User: What surface does this nanobody cover on its target, a pentapeptide repeat-containing protein from Chloroflexota?

Target: MHETDLRGADLNRAFLFNAYLRKADMRGADLYRTNLSEVDLRGTDLRGVDLREADLDKADLDGVKYNERTRWPQGLVHYFTRALLED

Starting nanobody: EVQLVESGGGLVQPGGSLRLSCAASGYTSGLIAMGWYRQAPGKGREFVAAIFLAGRTDYADSVKGRFTISRDNSKNTVYLQMNSLRAEDTAVYYCAAIRSLRGRGGYWGQGTQVTVSS

The two are predicted to dock like this:
């Protein structure tokens, strides 16, 4: 388990599928269009992170920190529906 | 474990209004979204409205402009204000909440009946 400091990181369009990012500090990182499907983000600090158009399918967001500057992808409703109905 | 308790359902005439409430209790820290689904007899549950991290809201097209989701300052209670109700809004309305997008963190309330009939 690794508590990586990724503050301000430019991960635009990166492919992070199934990565282990638990408790990472990602404040201010650019995750625009990043593939985060199945990523373990538990406890990650996402304050000020740009997640617009990122793929969050099946990502684990339990315990994430966020604020009003965190920018979430559109279409979260389909992830919400999948999480509720396929459990 | 999270418990979700809905209230505010009932019988209303077309064009009327109702306000649904959903109170979450138990271990509520870490919930990332709460929302409403509805189920008419013989149909599957369909999405109505949700409120997500940092207050982002989303609505089904069929309810936009008529329904409003909001939450209290504690973030443990969400409300669904339903205006300009129509017969097709008749359904059992379920509150739902999640902690994770993995599909293992979901919770459902017991449902509250909304009936729109003249």
């Amino acid at each position: 388990m690794h508590e990586t400091d990724l503050r301000g990181a430019d991960l635009n369009r990166a492919f992070l599928f199934n990565a282990y990012l638990r408790k990472a500090d990602m404040r201010g990182a650019d995750l625009y269009r990043t593939n985060l499907s199945e990523v373990d983000l538990r406890g990650t600090d996402l304050r000020g992170v740009d997640l617009r158009e990122a793929d969050l399918d099946k990502a684990d967001l339990d315990g994430v920190k966020y604020n009003e500057r965190t920018r979430w992808p559109q279409g979260l409703v389909h992830y919400f529906t999948r999480a509720l109905l396929e459990d | 474990e999270v418990q979700l308790v809905e209230s505010g359902g009932g019988l209303v005439q077309p064009g009327g209004s109702l306000r649904l409430s959903c109170a979450a209790s138990g271990y509520t820290s870490g919930l990332i979204a709460m929302g409403w689904y509805r189920q008419a007899p013989g149909k599957g549950r369909e999405f109505v409205a949700a409120i997500f991290l940092a207050g982002r809201t989303d609505y089904a097209d069929s309810v936009k402009g008529r329904f409003t989701i909001s939450r209290d300052n504690s973030k443990n209670t969400v409300y669904l204000q339903m205006n300009s109700l129509r017969a097709e809004d008749t359904a059992v309305y379920y509150c739902a909440a999640i902690r994770s997008l993995r599909g293992r963190g979901g919770y459902w309330g017991q449902g509250t009946q909304v009936t729109v009939s003249s």

Advisor: It covers a largely hydrophobic helical stretch near the target's C-terminus, including Phe80 and Leu84, and neighbouring loops bearing Asp60, Leu61 and Tyr66. Numbering is sequential along each chain, not by an antibody scheme. All structures and binding effects here are computed, not measured, and may be mistaken.

User: The first trial changes the nanobody by G30D/R102L. What happens?

Advisor: Gly30 in CDR1 grazes target Asp62, while Arg102 in CDR3 forms a salt bridge with target Asp60 and hydrogen-bonds to the target's Glu38 backbone. The pair is expected to reduce affinity. No reliable pose emerges, but leucine cannot keep the bridge, and aspartate may repel the acidic loop.

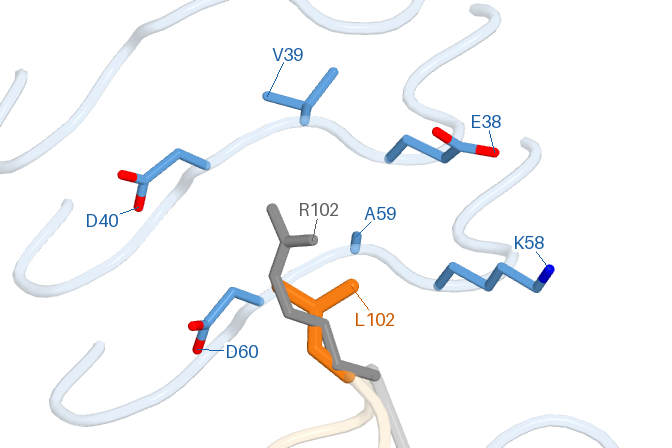
R102L near target Glu38 and Asp60, with the old side chain gray, the new one orange and target residues blue. Here and below, any dashes link polar atoms that lie close in one sampled model; the description keeps to bonds found in a majority of the models.

User: What about A33F/L101E?

Advisor: Ala33 in CDR1 rests on target Phe80; Leu101 in CDR3 nestles among target Leu56, Leu61 and Tyr79. This variant scores below the start. Its placement is uncertain, though burying a charge there is probably costly, and phenylalanine may crowd Phe80.

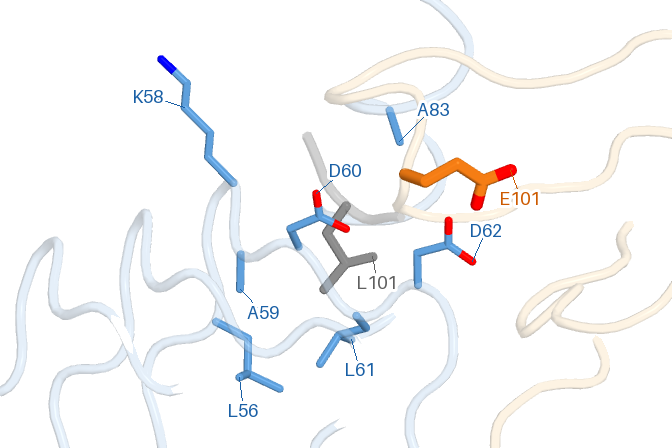
L101E overlaid on the earlier pose, near target Leu56 and Leu61.

User: And R99H/R102H?

Advisor: Arg99 in CDR3 brushes target Leu61 and Asp62, and Arg102 pairs with target Asp60. The changes are expected to hurt badly, leaving no dependable pose. Shorter and mostly neutral, histidine likely complements these aspartates poorly.

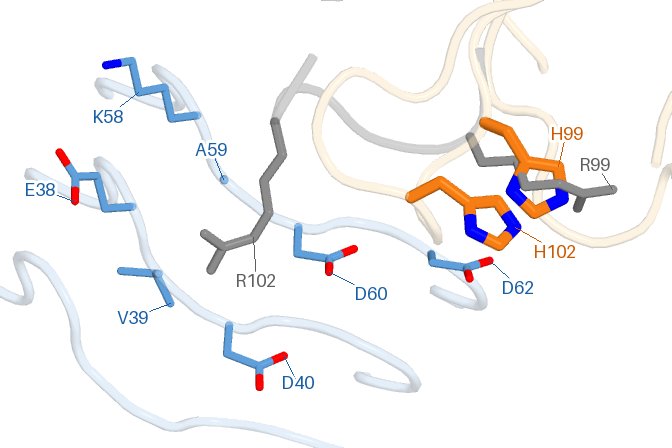
R99H/R102H overlaid on the earlier pose, near target Asp60 and Asp62.

User: How does G30V/G105P fare?

Advisor: Gly30 skims target Asp62, and Gly105 in CDR3 has no consistent contact. The result scores below the start, with an unresolved binding mode. Contacts don't explain this; the loops may need glycine's flexibility.

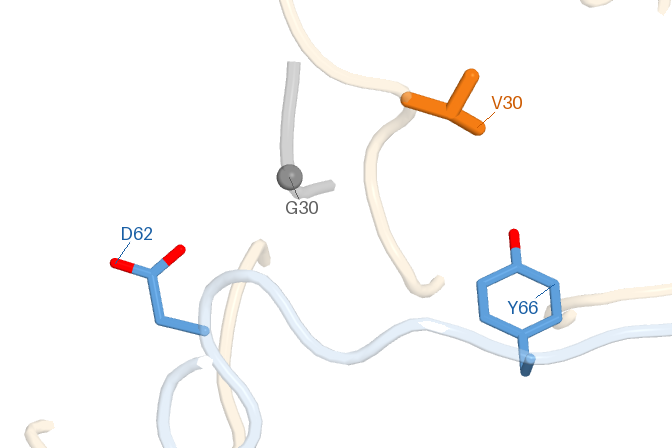
G30V overlaid on the earlier pose, near target Asp62 and Tyr66.

User: What does L53G/A97E do?

Advisor: Leu53 in CDR2 lies against target Tyr66 and Trp72; Ala97 in CDR3 just reaches target Phe80 and Leu84. The combination is expected to reduce affinity and cannot be placed reliably. Glycine gives up aromatic contact, and glutamate probably sits poorly beside hydrophobic residues.

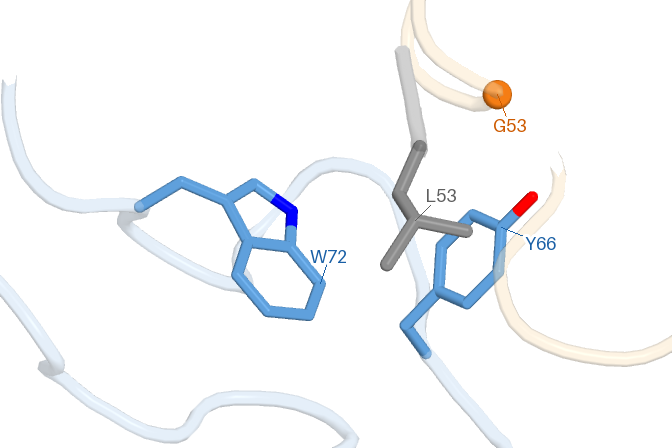
L53G beside target Tyr66 and Trp72.

User: Next is A54N/G103P.

Advisor: Ala54 in CDR2 lightly touches target Tyr66, Asn67, Glu68 and Trp72, and Gly103 in CDR3 grazes target Ala83 and Glu86. Together the changes are expected to enhance affinity, and they become the running best. Asn54 settles against target Tyr66 and Asn67, hydrogen-bonding to the latter's backbone. Nanobody Ile32 and Phe52 also engage Tyr66, although Arg102 loses its bond to target Glu38. Pro103 makes little contact but may stiffen CDR3, so either change could be responsible.

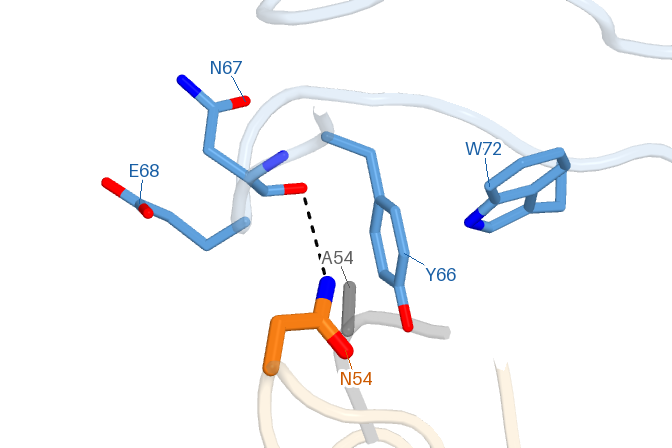
A54N beside target Tyr66, Asn67, Glu68 and Trp72.

User: On that design, what about S100T/Y107E?

Advisor: In CDR3, Ser100 hydrogen-bonds to target Asp60, and Tyr107 brushes target Leu84. This scores far below the running best, without a trustworthy pose. Threonine's extra methyl may crowd the loop, and glutamate adds negative charge against an already acidic target.

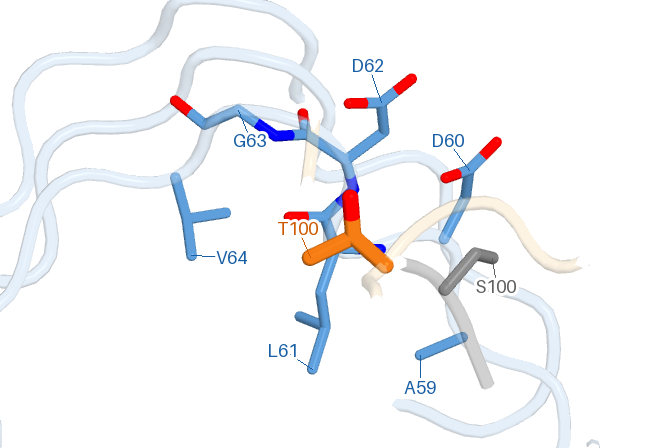
S100T overlaid on the earlier pose, near target Asp60 and Leu61.

User: And R104M/G106I?

Advisor: In CDR3, Arg104 makes a backbone hydrogen bond with target Ala83 and leans on target Asp87; Gly106 skims target Leu84. The pair is expected to reduce affinity sharply. With the pose uncertain, lost positive charge and added bulk are both plausible causes.

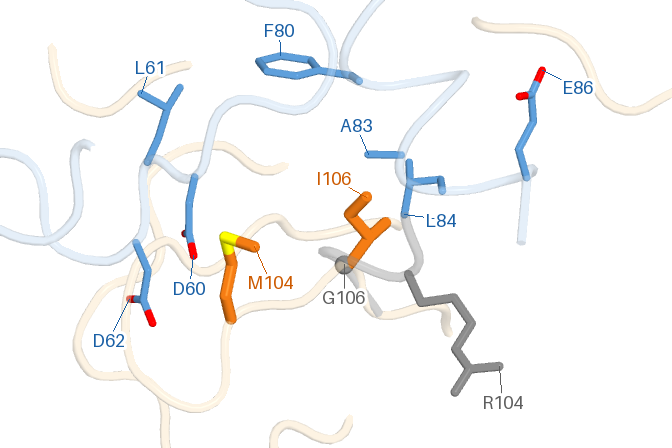
R104M/G106I overlaid on the earlier pose, near target Ala83, Leu84 and Glu86.

User: How about F52R/R99E?

Advisor: Phe52 in CDR2 contacts target Tyr66, Trp72, Leu76 and Phe80, and Arg99 now forms a salt bridge with target Asp62. These changes are expected to hurt greatly, and no clear pose results. Presumably arginine suits the hydrophobic patch poorly, while glutamate repels Asp62.

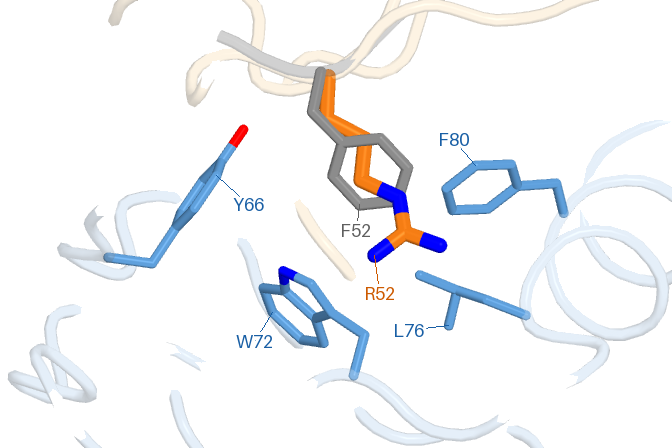
F52R overlaid on the earlier pose, near target Tyr66, Trp72, Leu76 and Phe80.

User: What comes of G105S/Y107F?

Advisor: Gly105 now shares a backbone hydrogen bond with target Ala83, and Tyr107 grazes target Leu84. The variant scores below the running best. Both contacts survive, but elsewhere nanobody Ile32 loses its bond to target Tyr66, and Phe52 leaves target Tyr66 and Trp72. Other contacts form, so the cause is unclear; the nanobody may shift.

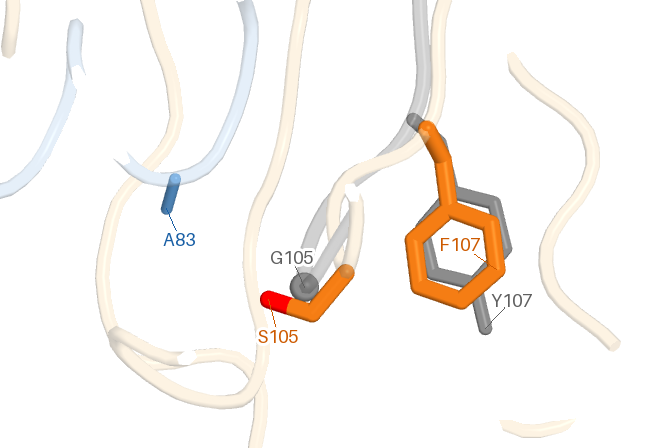
G105S/Y107F with target Ala83.

User: Then I32F/A50F?

Advisor: Ile32 in CDR1 touches target Leu61 and Tyr66, while Ala50 in CDR2 scarcely reaches target Phe80. The pair is expected to help and is carried forward. Phe32 keeps those contacts and adds target Val64, Trp72 and Phe80, and Phe50 rests against Phe80. The rings likely fill hydrophobic space, outweighing Phe52's lost contact with target Trp72 and Ser100's lost bond to target Asp60. Neither change can be credited alone.

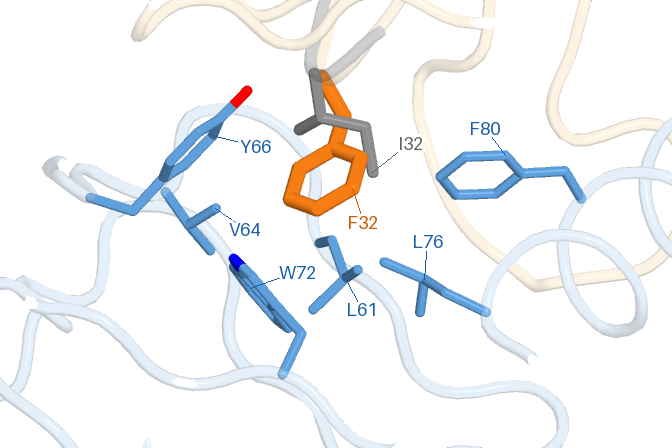
I32F among target Leu61, Val64, Tyr66, Trp72, Leu76 and Phe80.

User: What does L101I/R102S do from there?

Advisor: Leu101 fits among target Leu56, Lys58, Leu61, Tyr79 and Phe80, and Arg102 still pairs with target Asp60. This scores far below the running best and has no settled pose. Serine forfeits the salt bridge, and isoleucine's earlier branching may not fit the pocket.

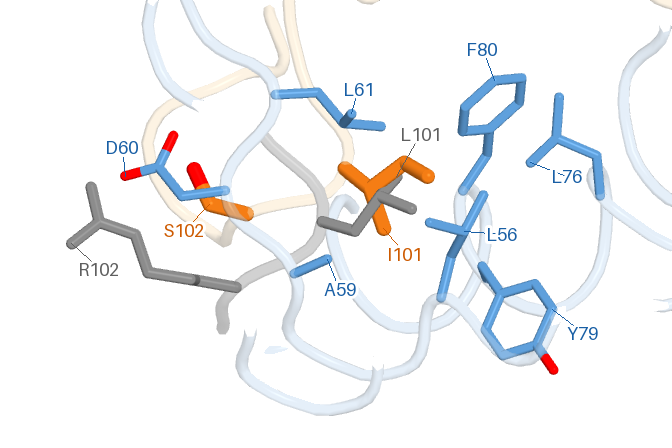
L101I/R102S with target Leu56, Asp60, Leu61, Tyr79 and Phe80.

User: And F50Q/S100N?

Advisor: Phe50 lies on target Phe80, and Ser100 against target Asp60. The changes are expected to reduce affinity greatly. Yet Gln50 still touches Phe80, and Asn100 hydrogen-bonds to Asp60 and reaches target Leu61, although Gly105 loses its bond to target Ala83. The contacts hardly explain so large a drop; perhaps glutamine replaces the ring poorly, or position 100 needs something small.

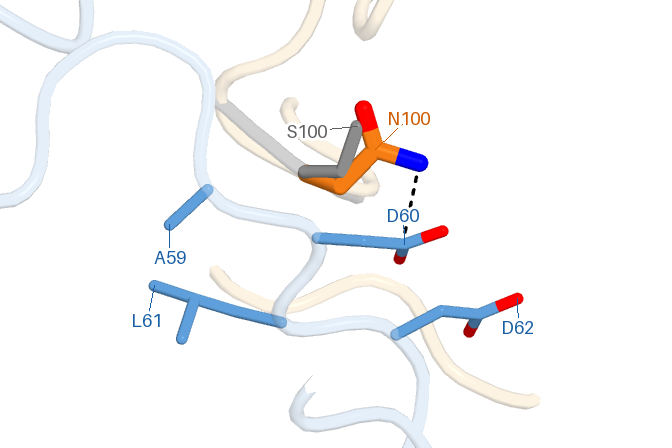
S100N beside target Ala59, Asp60, Leu61 and Asp62.

User: How does R99S/G105T turn out?

Advisor: Arg99 holds target Asp62 by a salt bridge and a backbone hydrogen bond, and Gly105 bonds to target Ala83. This variant is expected to hurt severely, with its placement in doubt. Serine cannot pair charges, and threonine may strain the loop.

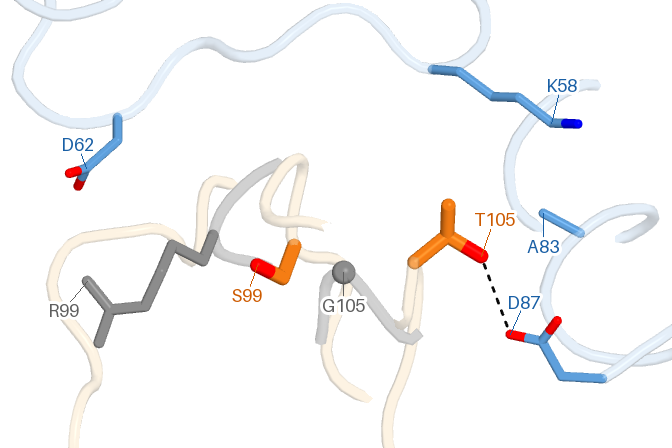
R99S/G105T with target Lys58, Asp62, Ala83 and Asp87.

User: What about A33G/R99K?

Advisor: Ala33 touches target Phe80, and Arg99 bridges to target Asp62. The pair scores below the running best. Gly33 makes no steady contact, though Phe32 gains target Leu76. Lys99 keeps the backbone bond but not the salt bridge, suggesting that charge alone cannot replace arginine's geometry. Asn54 and Gly105 also lose their hydrogen bonds.

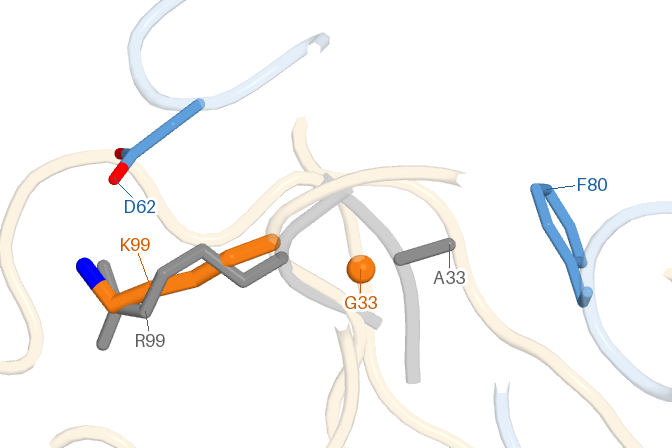
A33G/R99K with target Asp62 and Phe80.

User: And A33G/F52Y?

Advisor: Ala33 sits on target Phe80, and Phe52 against target Tyr66, Leu76 and Phe80. These changes are expected to enhance affinity and are kept. Tyr52 preserves all three contacts, Gly33 has none that persist, and Gly105 loses its bond to target Ala83. Phe32 again reaches target Leu76, perhaps because glycine makes room. Since A33G also appears in a variant that scores lower, its own effect remains unclear.

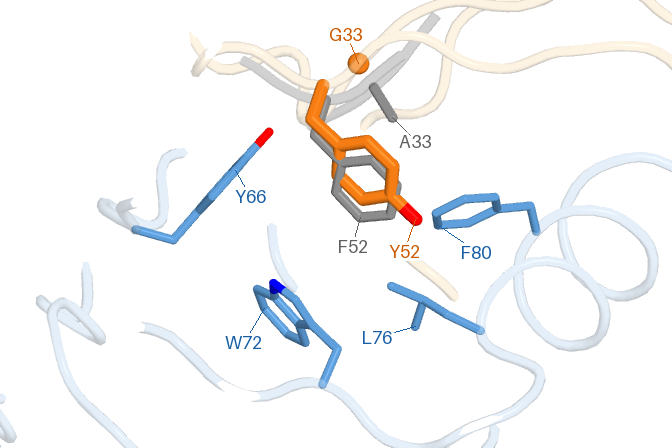
A33G/F52Y with target Tyr66, Trp72, Leu76 and Phe80.

User: Which design is best overall?

Advisor: The one carrying I32F/A33G/A50F/F52Y/A54N/G103P, which scores far above the start and has a confidently predicted interface.

Final nanobody: EVQLVESGGGLVQPGGSLRLSCAASGYTSGLFGMGWYRQAPGKGREFVAFIYLNGRTDYADSVKGRFTISRDNSKNTVYLQMNSLRAEDTAVYYCAAIRSLRPRGGYWGQGTQVTVSS

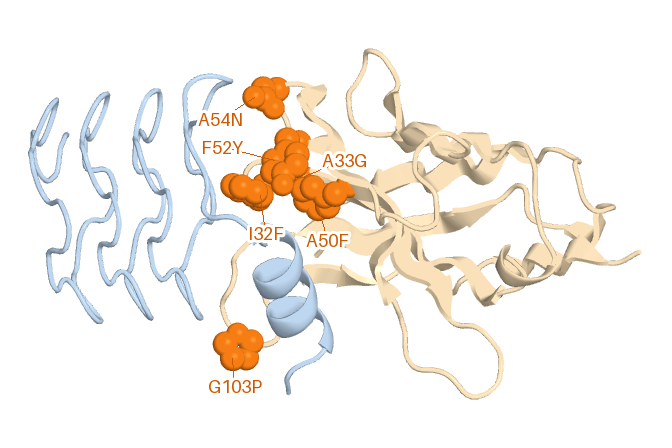
The final complex, with the target pale blue, the nanobody pale orange and changed side chains as orange spheres.

User: So what does this target want from a binder?

Advisor: The predictions favor aromatic side chains at nanobody positions 32, 50 and 52, covering the hydrophobic patch around target Tyr66, Trp72, Leu76 and Phe80. Nanobody Leu53 and Asn54 flank target Tyr66, and Leu101 fills the pocket by target Leu56, Leu61 and Tyr79. Nanobody Tyr37, Ile98 and Trp108, never varied here, cover target Leu84.

At the acidic loop, the predictions favor arginines at nanobody positions 99 and 102, paired with target Asp62 and Asp60, and a small serine between them. They disfavor replacing those arginines or Arg104, adding acidic side chains, putting charge into the hydrophobic patches, and enlarging nanobody Gly30, Gly105 or Gly106. Because every trial pairs two changes, these single-position preferences remain inferences.